# Editing an antibody Fv against a Sulfurospirillum periplasmic protein

The target is a periplasmic protein from Sulfurospirillum: MMIRIFLSLIMALSAYSAQKSQDIEIPRTAYKDIYKYYLLEVGKQATVNYVVLRRQSFDTILYIKAEINCPSRYFRQIGYNAKSARNIPANNLTEWYQPAIGTIESDIVSYVCR

The starting Fv, numbered sequentially along its heavy (H:) and light (L:) chains: VH: EVQLVQSGAEVKKPGSSVKVSCKASGYTFTDYFISWVRQAPGQGLEWMGVIDPKDGGTNYAQKFQGRVTITADESTSTAYMELSSLRSEDTAVYYCARLGAVRKKGSIYWGQGTLVTVSS VL: NFMLTQPHSVSESPGKTVTISCTRSSGSILITKVQWYQQRPGSAPTTVIYENSKRSSGVPDRFSGSIDSSSNSASLTISGLKTEDEADYYCQSSDYILGTLVFGGGTKLTVL

Predicted complex (target, then binder):
Amino acid sequence: MMIRIFLSLIMALSAYSAQKSQDIEIPRTAYKDIYKYYLLEVGKQATVNYVVLRRQSFDTILYIKAEINCPSRYFRQIGYNAKSARNIPANNLTEWYQPAIGTIESDIVSYVCR
Amino acid sequence: EVQLVQSGAEVKKPGSSVKVSCKASGYTFTDYFISWVRQAPGQGLEWMGVIDPKDGGTNYAQKFQGRVTITADESTSTAYMELSSLRSEDTAVYYCARLGAVRKKGSIYWGQGTLVTVSS
Amino acid sequence: NFMLTQPHSVSESPGKTVTISCTRSSGSILITKVQWYQQRPGSAPTTVIYENSKRSSGVPDRFSGSIDSSSNSASLTISGLKTEDEADYYCQSSDYILGTLVFGGGTKLTVL
């Protein structure tokens, strides 16, 4: 959901603080699955970090948008897009939770909040 | 030439386990995922699971979760599939297949198949 | 979760053309790649088409694969049918959410 009151100002501030990553693979603490996760974008809006990830398997790529609250180490998924990293809809919005140690979500939080 | 050569046929009793090997050659073993697929007599192809030989990461079909273990040994370029708690319904030909990868394009290559017969 | 639906059997005469369909029940067929496998009786499957339309090495150009987004389906077309083409044919795609492979039920091609 966009905050329309702050659209132009937030876009300017987000662009000011937003920085594309260099497609860096998220270090894993445990290997539990076939996926590799690459950090494509990190941005900050107020107290929340927005991240865009590329999840890569043997034959597919999925782009994932998520949010992280670093002080609490809470994570939530916003959505995914199989075609593009740029227009990721809110099609898989989850509640905020603290990921269990060893999960990919926990590893993403640790990397982003380092 | 890409080749996947599987271990020979096995006859097993119910309740036992079977471990089928799949030796790969003709390509860099860690560049491609290995999948396991079975085919019961007169039936279609049924996916069991997949491994990334580079780091041992796996994914299994829900039906086999808890009974199947897929492993890979980079030093011998060999993948393994172990199925435990065998029952007569597990009688099938078991295939390994090398999948195409997102960054390493290519066709899918199949092993010759391993017949596993489960009978008392 | 989705299914790939194929006709149970098709038949056609030598020299003719046959098309085998493969319909995806949910999610867009355009997101993932479709493979086609040929399996002759008593033999392992071999790949004839990968990545929707690419022929495996040694597969004659009379084999072609295509995608129809409006019907959410893939097709294998075999022209100039030969008696050696008599086999079971399977389509296969993947579930990009679950990271699993999904096979169609298979189609028995009879060349009469």

All structures and binding effects described here are computed, not measured.

## H:Val102→Lys + L:Thr32→Glu + L:Gly99→Phe

This mutant is predicted to destabilize the complex greatly. In the starting design, our incumbent, H:Val102 in CDR-H3 packs against target Gln56, Asp59, Thr60 and Ile61 (target residues carry no prefix). L:Thr32 touches Thr60, and the L:Gly99 backbone hydrogen-bonds to Tyr35. Charge and bulk may suit these sites poorly, but the mutant has no reliable pose to check.

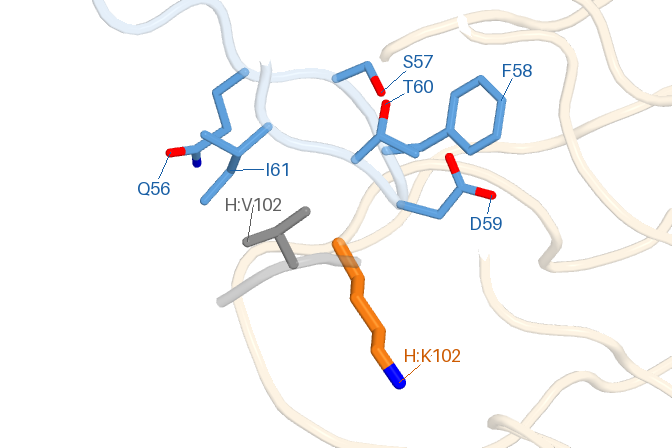
H:Val102→Lys overlaid on the incumbent's pose, with the old side chain gray, the new orange, and target Gln56 through Ile61 blue. In every panel, a dashed line is a polar contact in that particular model; the text counts only contacts that most of the models share.

## H:Phe33→Ile + H:Gly57→Arg + L:Ile97→Tyr + L:Leu101→Ile

The predicted effect is strongly negative. In the incumbent, H:Phe33 and L:Leu101 both contact Phe58, L:Ile97 meets Tyr80, and H:Gly57 grazes Asp33 and Ile34. The edits may disturb hydrophobic packing, although the mutant cannot be placed confidently.

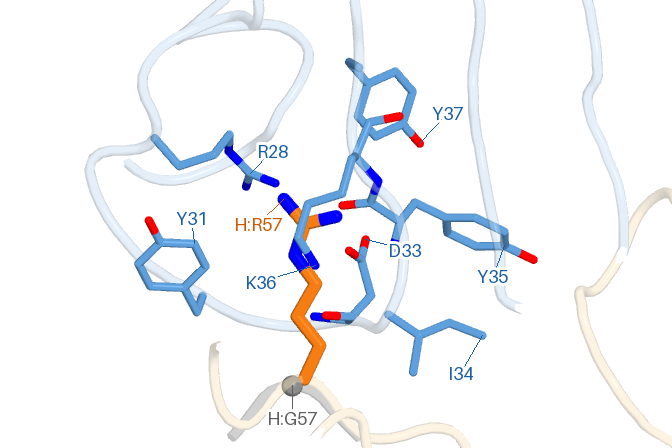
H:Gly57→Arg overlaid on the incumbent's pose, near target Asp33, Ile34 and Tyr35.

## H:Phe33→Tyr + H:Gly100→Ser + H:Lys104→Tyr + L:Tyr96→Ser

This combination is computed to be favorable and becomes the incumbent. In CDR-H1, H:Tyr33 keeps the packing on Ile34 and Phe58, adds Ser57, and hydrogen-bonds to the Ile34 backbone, presumably through its new hydroxyl. In CDR-L3, L:Ser96 gives up Leu62 and Ala82 but retains Thr60 and a backbone bond to Arg55. Neither CDR-H3 edit adds contacts, and H:Val102 loses Thr60. The new hydrogen bond is a plausible contributor, though no edit is tested alone.

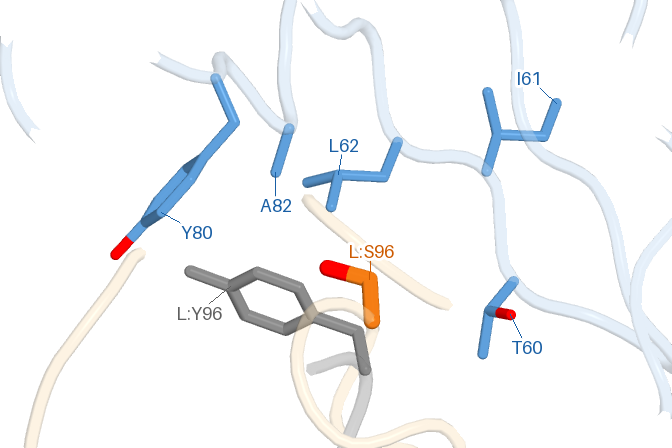
L:Tyr96→Ser beside target Thr60, Leu62 and Ala82.

## H:Gly57→His + H:Leu99→Gln + H:Ser100→Trp + L:Leu98→Phe

These edits are computed to be highly unfavorable, and no dependable pose emerges. H:Leu99 offers Phe58 a nonpolar surface that glutamine would make more polar. The other edits put rings where the incumbent makes only glancing or backbone contacts, so crowding is also possible.

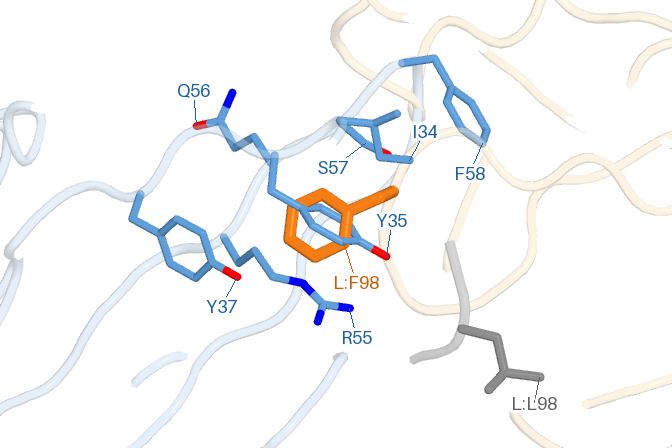
L:Leu98→Phe overlaid on the incumbent's pose, near target Tyr35, Tyr37 and Arg55.

## L:Ile31→Met + L:Ser94→Asp + L:Ser96→Arg

A large destabilization is predicted. The incumbent's L:Ser94 hydrogen-bonds to Asp59, so aspartate could replace that bond with charge repulsion. The edits also lengthen side chains facing Ala82, Lys83 and Thr60. Without a trustworthy pose, the cause stays uncertain.

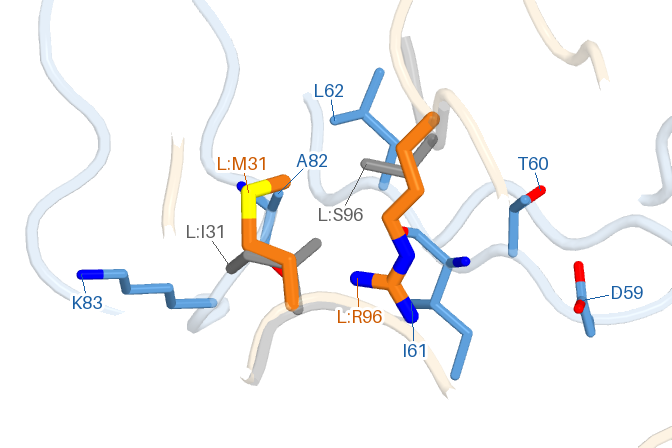
L:Ser96→Arg + L:Ile31→Met overlaid on the incumbent's pose, near target Thr60, Ala82 and Lys83.

## H:Ala101→Thr + L:Ile31→Asp + L:Ile97→Val

Here the predicted effect is negative. In CDR-L1, L:Asp31 keeps Ala82 but loses isoleucine's packing against Lys83, and forms no salt bridge in exchange. L:Ser96 also loses Thr60. L:Val97 adds Leu62, while H:Thr101 still only brushes Phe58. The lost packing may outweigh the gain.

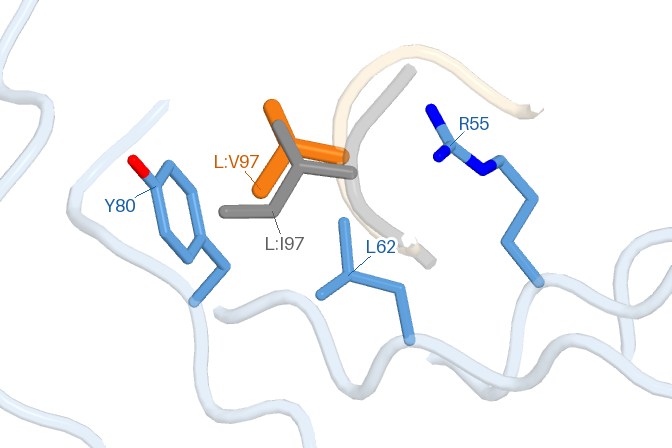
L:Ile97→Val beside target Arg55, Leu62 and Tyr80.

## H:Gly57→Tyr + L:Thr32→Gln + L:Ser96→Phe + L:Thr100→Phe

The mutant is predicted to destabilize the complex severely. Four small residues grow, three of which scarcely touch the target, while L:Ser96 contacts Arg55 and Thr60. Light contact need not mean spare room, but the pose is too uncertain to identify a clash.

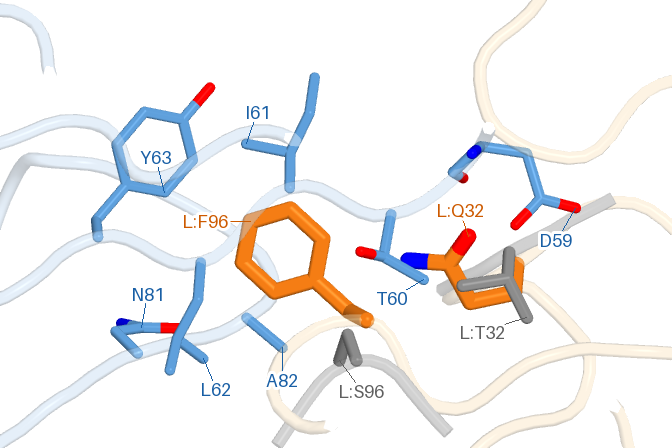
L:Ser96→Phe + L:Thr32→Gln overlaid on the incumbent's pose, near target Asp59, Thr60 and Leu62.

## H:Tyr33→His + H:Asp55→Gly + L:Leu98→His

This set is computed to be unfavorable. The smaller H:His33 loses the hydrogen bond to Ile34 and most of tyrosine's packing. In CDR-H2, H:Gly55 makes little contact, and nearby H:Asp52 loses its salt bridge to Lys36. L:His98 preserves the backbone bond to Tyr35, so the heavy-chain losses seem the likelier explanation.

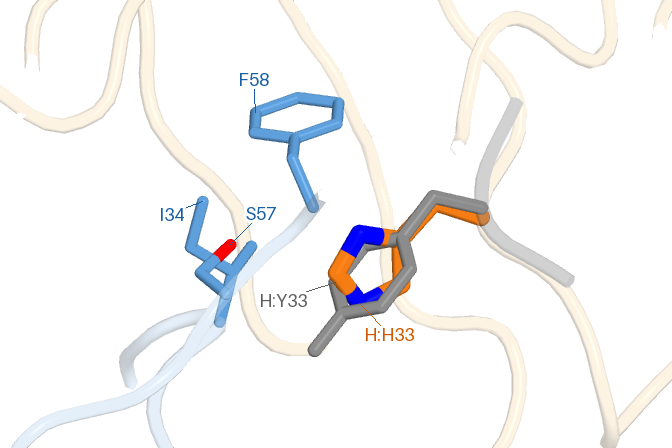
H:Tyr33→His beside target Ile34, Ser57 and Phe58.

## H:Asp52→Tyr + H:Asp55→Ser + L:Ile97→Val

The mutant is predicted to stabilize the complex greatly and becomes the incumbent. H:Tyr52 trades the Lys36 salt bridge for packing against Tyr31 and Ile34. Where H:Asp55 merely grazed Asp33, serine hydrogen-bonds to that residue's backbone and contacts Tyr31 and Lys32. L:Val97 retains Arg55 and Tyr80.

Exposed salt bridges often contribute little because water competes for the charges, so a closer, neutral fit to this target loop may be worth more. There are apparent costs: H:Lys54 now approaches the like-charged Lys36, H:Val102 loses Asp59, and L:Leu98 loses its bond to Tyr35.

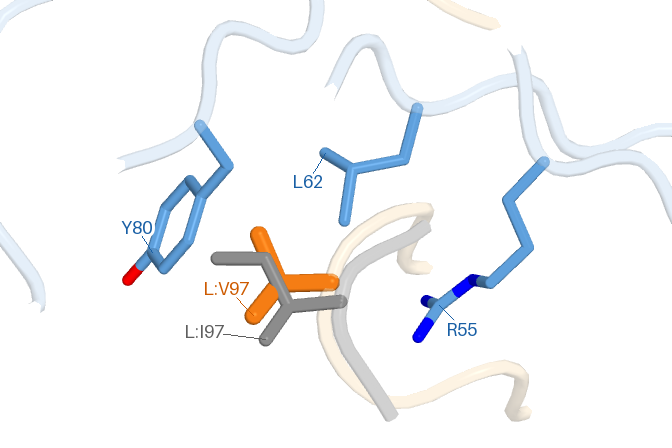
L:Ile97→Val with target Arg55, Leu62 and Tyr80.

## H:Val50→Trp + H:Lys54→Ser + H:Gly57→Asn + L:Ser96→Leu

The computed outcome is very unfavorable, with no convincing pose. Removing the charge near Lys36 looks helpful, but tryptophan may not fit where H:Val50 meets Ile34 and Phe58. Leucine also lacks the hydroxyl with which L:Ser96 now appears to bond to the Ile61 backbone.

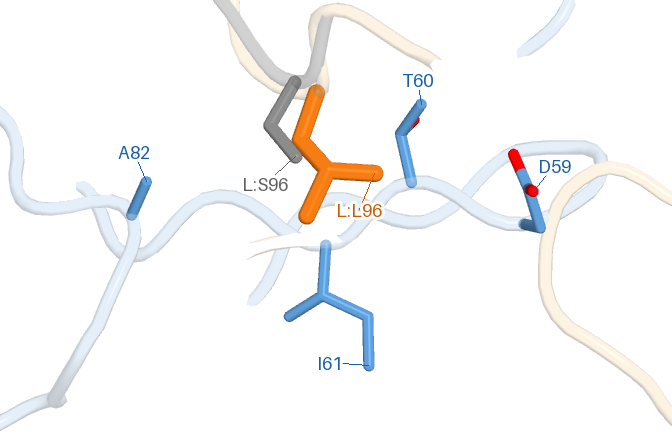
L:Ser96→Leu overlaid on the incumbent's pose, near target Thr60, Ile61 and Ala82.

## H:Tyr33→Val + H:Tyr52→Asn + H:Asn59→Val

A large negative effect is predicted. H:Val33 keeps only Phe58, losing the Ile34 hydrogen bond, and H:Asn52 hardly reaches Tyr31 or Ile34. H:Val59 gains packing against Ile34 and Tyr35, which apparently cannot replace two aromatic rings.

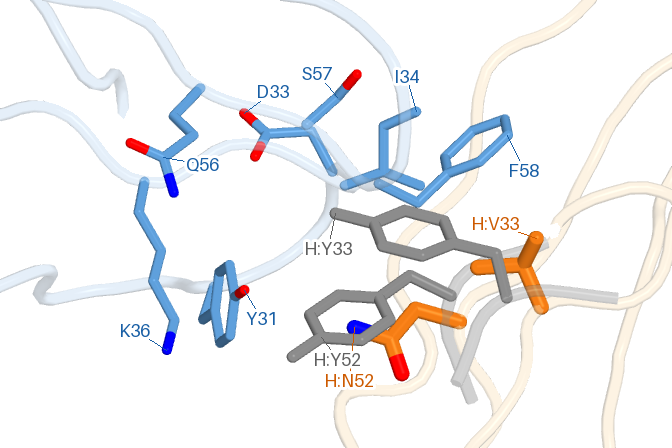
H:Tyr33→Val + H:Tyr52→Asn beside target Tyr31, Ile34 and Phe58.

## H:Tyr33→Ile + H:Tyr52→Ile + H:Ser55→Ala + H:Gly57→Asn

These edits are predicted to destabilize the complex sharply. They remove both rings around Ile34 and the hydroxyls suited to bonding the Asp33 and Ile34 backbone. Hydrophobicity alone may be insufficient here, though the new contacts cannot be modelled reliably.

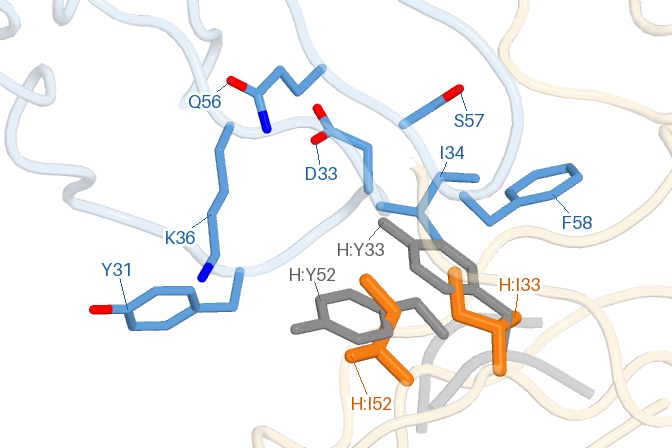
H:Tyr33→Ile + H:Tyr52→Ile overlaid on the incumbent's pose, near target Tyr31, Ile34 and Phe58.

## H:Tyr52→Trp + H:Thr58→Tyr + H:Leu99→Phe + L:Ile31→Met

This mutant is computed to be strongly unfavorable. H:Trp52 keeps Ile34 but exchanges Tyr31 for Lys36. L:Met31 loses Lys83, and neighboring L:Thr32 loses Thr60. H:Tyr58 still only skims Ile34, and H:Phe99 still meets Phe58, so the added bulk seems to buy little.

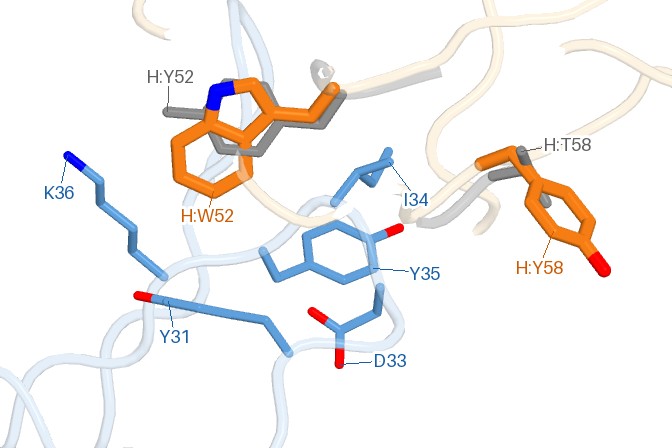
H:Tyr52→Trp + H:Thr58→Tyr beside target Tyr31, Ile34 and Lys36.

## H:Ser55→Lys + H:Ala101→Phe + L:Thr32→Lys + L:Ser96→Gln

The predicted effect is large and negative. H:Lys55 keeps only Tyr31, H:Tyr52 loses Ile34, and H:Phe101 finds no steady partner. L:Gln96 gains Ala82 but loses the bond to Ile61. L:Lys32 shifts from Thr60 to bond with the Asp59 backbone, and L:Leu98 regains Tyr35. Losing both serines' bonds to the target backbone may outweigh these gains.

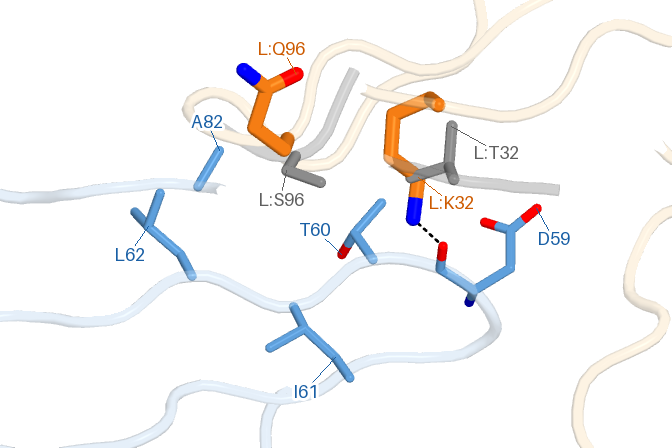
L:Ser96→Gln + L:Thr32→Lys beside target Asp59, Thr60, Ile61 and Ala82.

## H:Ser55→Asp + L:Val34→Tyr + L:Ser96→Tyr + L:Val97→Ile

The combination is computed to be highly unfavorable and yields no credible pose. Three edits restore starting residues, replacing the serines that bond to Asp33 and Ile61. Since the start accommodates those residues, the trouble may lie in their new context or in enlarging L:Val34, which has no steady target contact. The contacts cannot settle this.

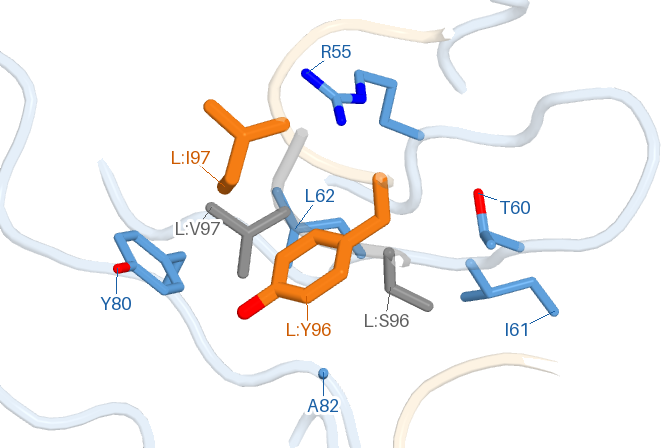
L:Ser96→Tyr + L:Val97→Ile overlaid on the incumbent's pose, near target Arg55, Ile61 and Tyr80.

## The resulting design

The best design carries H:Phe33→Tyr + H:Asp52→Tyr + H:Asp55→Ser + H:Gly100→Ser + H:Lys104→Tyr + L:Tyr96→Ser + L:Ile97→Val. Its interface is confidently modelled, and its complex is predicted to be far more stable than the starting one.

Its sequence: VH: EVQLVQSGAEVKKPGSSVKVSCKASGYTFTDYYISWVRQAPGQGLEWMGVIYPKSGGTNYAQKFQGRVTITADESTSTAYMELSSLRSEDTAVYYCARLSAVRYKGSIYWGQGTLVTVSS VL: NFMLTQPHSVSESPGKTVTISCTRSSGSILITKVQWYQQRPGSAPTTVIYENSKRSSGVPDRFSGSIDSSSNSASLTISGLKTEDEADYYCQSSDSVLGTLVFGGGTKLTVL

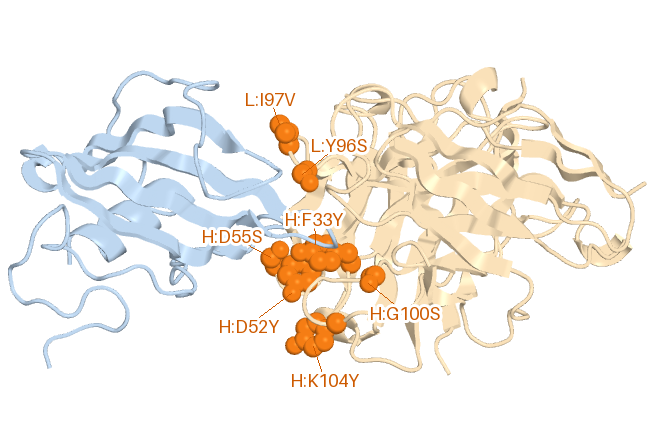
The whole final complex, with the target pale blue, the binder pale orange, and side chains that differ from the start as orange spheres.

## What this target wants

The predictions favor rings and hydroxyls against the target loop from Tyr31 to Ile34: tyrosines at H:33 and H:52 for packing, and serine at H:55, which like H:Tyr33 bonds to the target backbone. Around Phe58 they favor keeping nonpolar H:Val50, H:Leu99 and L:Leu101, along with the backbone bond from H:Val102. On the light chain, they favor serines at L:94 and L:96 for hydrogen bonds, isoleucine at L:31 against Ala82 and Lys83, and a branched aliphatic residue at L:97 against Tyr80.

The predictions disfavor mutants that shrink either interface tyrosine, enlarge those serines, or put charge at H:102, L:31 or L:32. Every mutant replacing H:Gly57 lacks a reliable pose, so glycine is the cautious choice there. Because all edits come in groups, these preferences remain inferences about individual positions.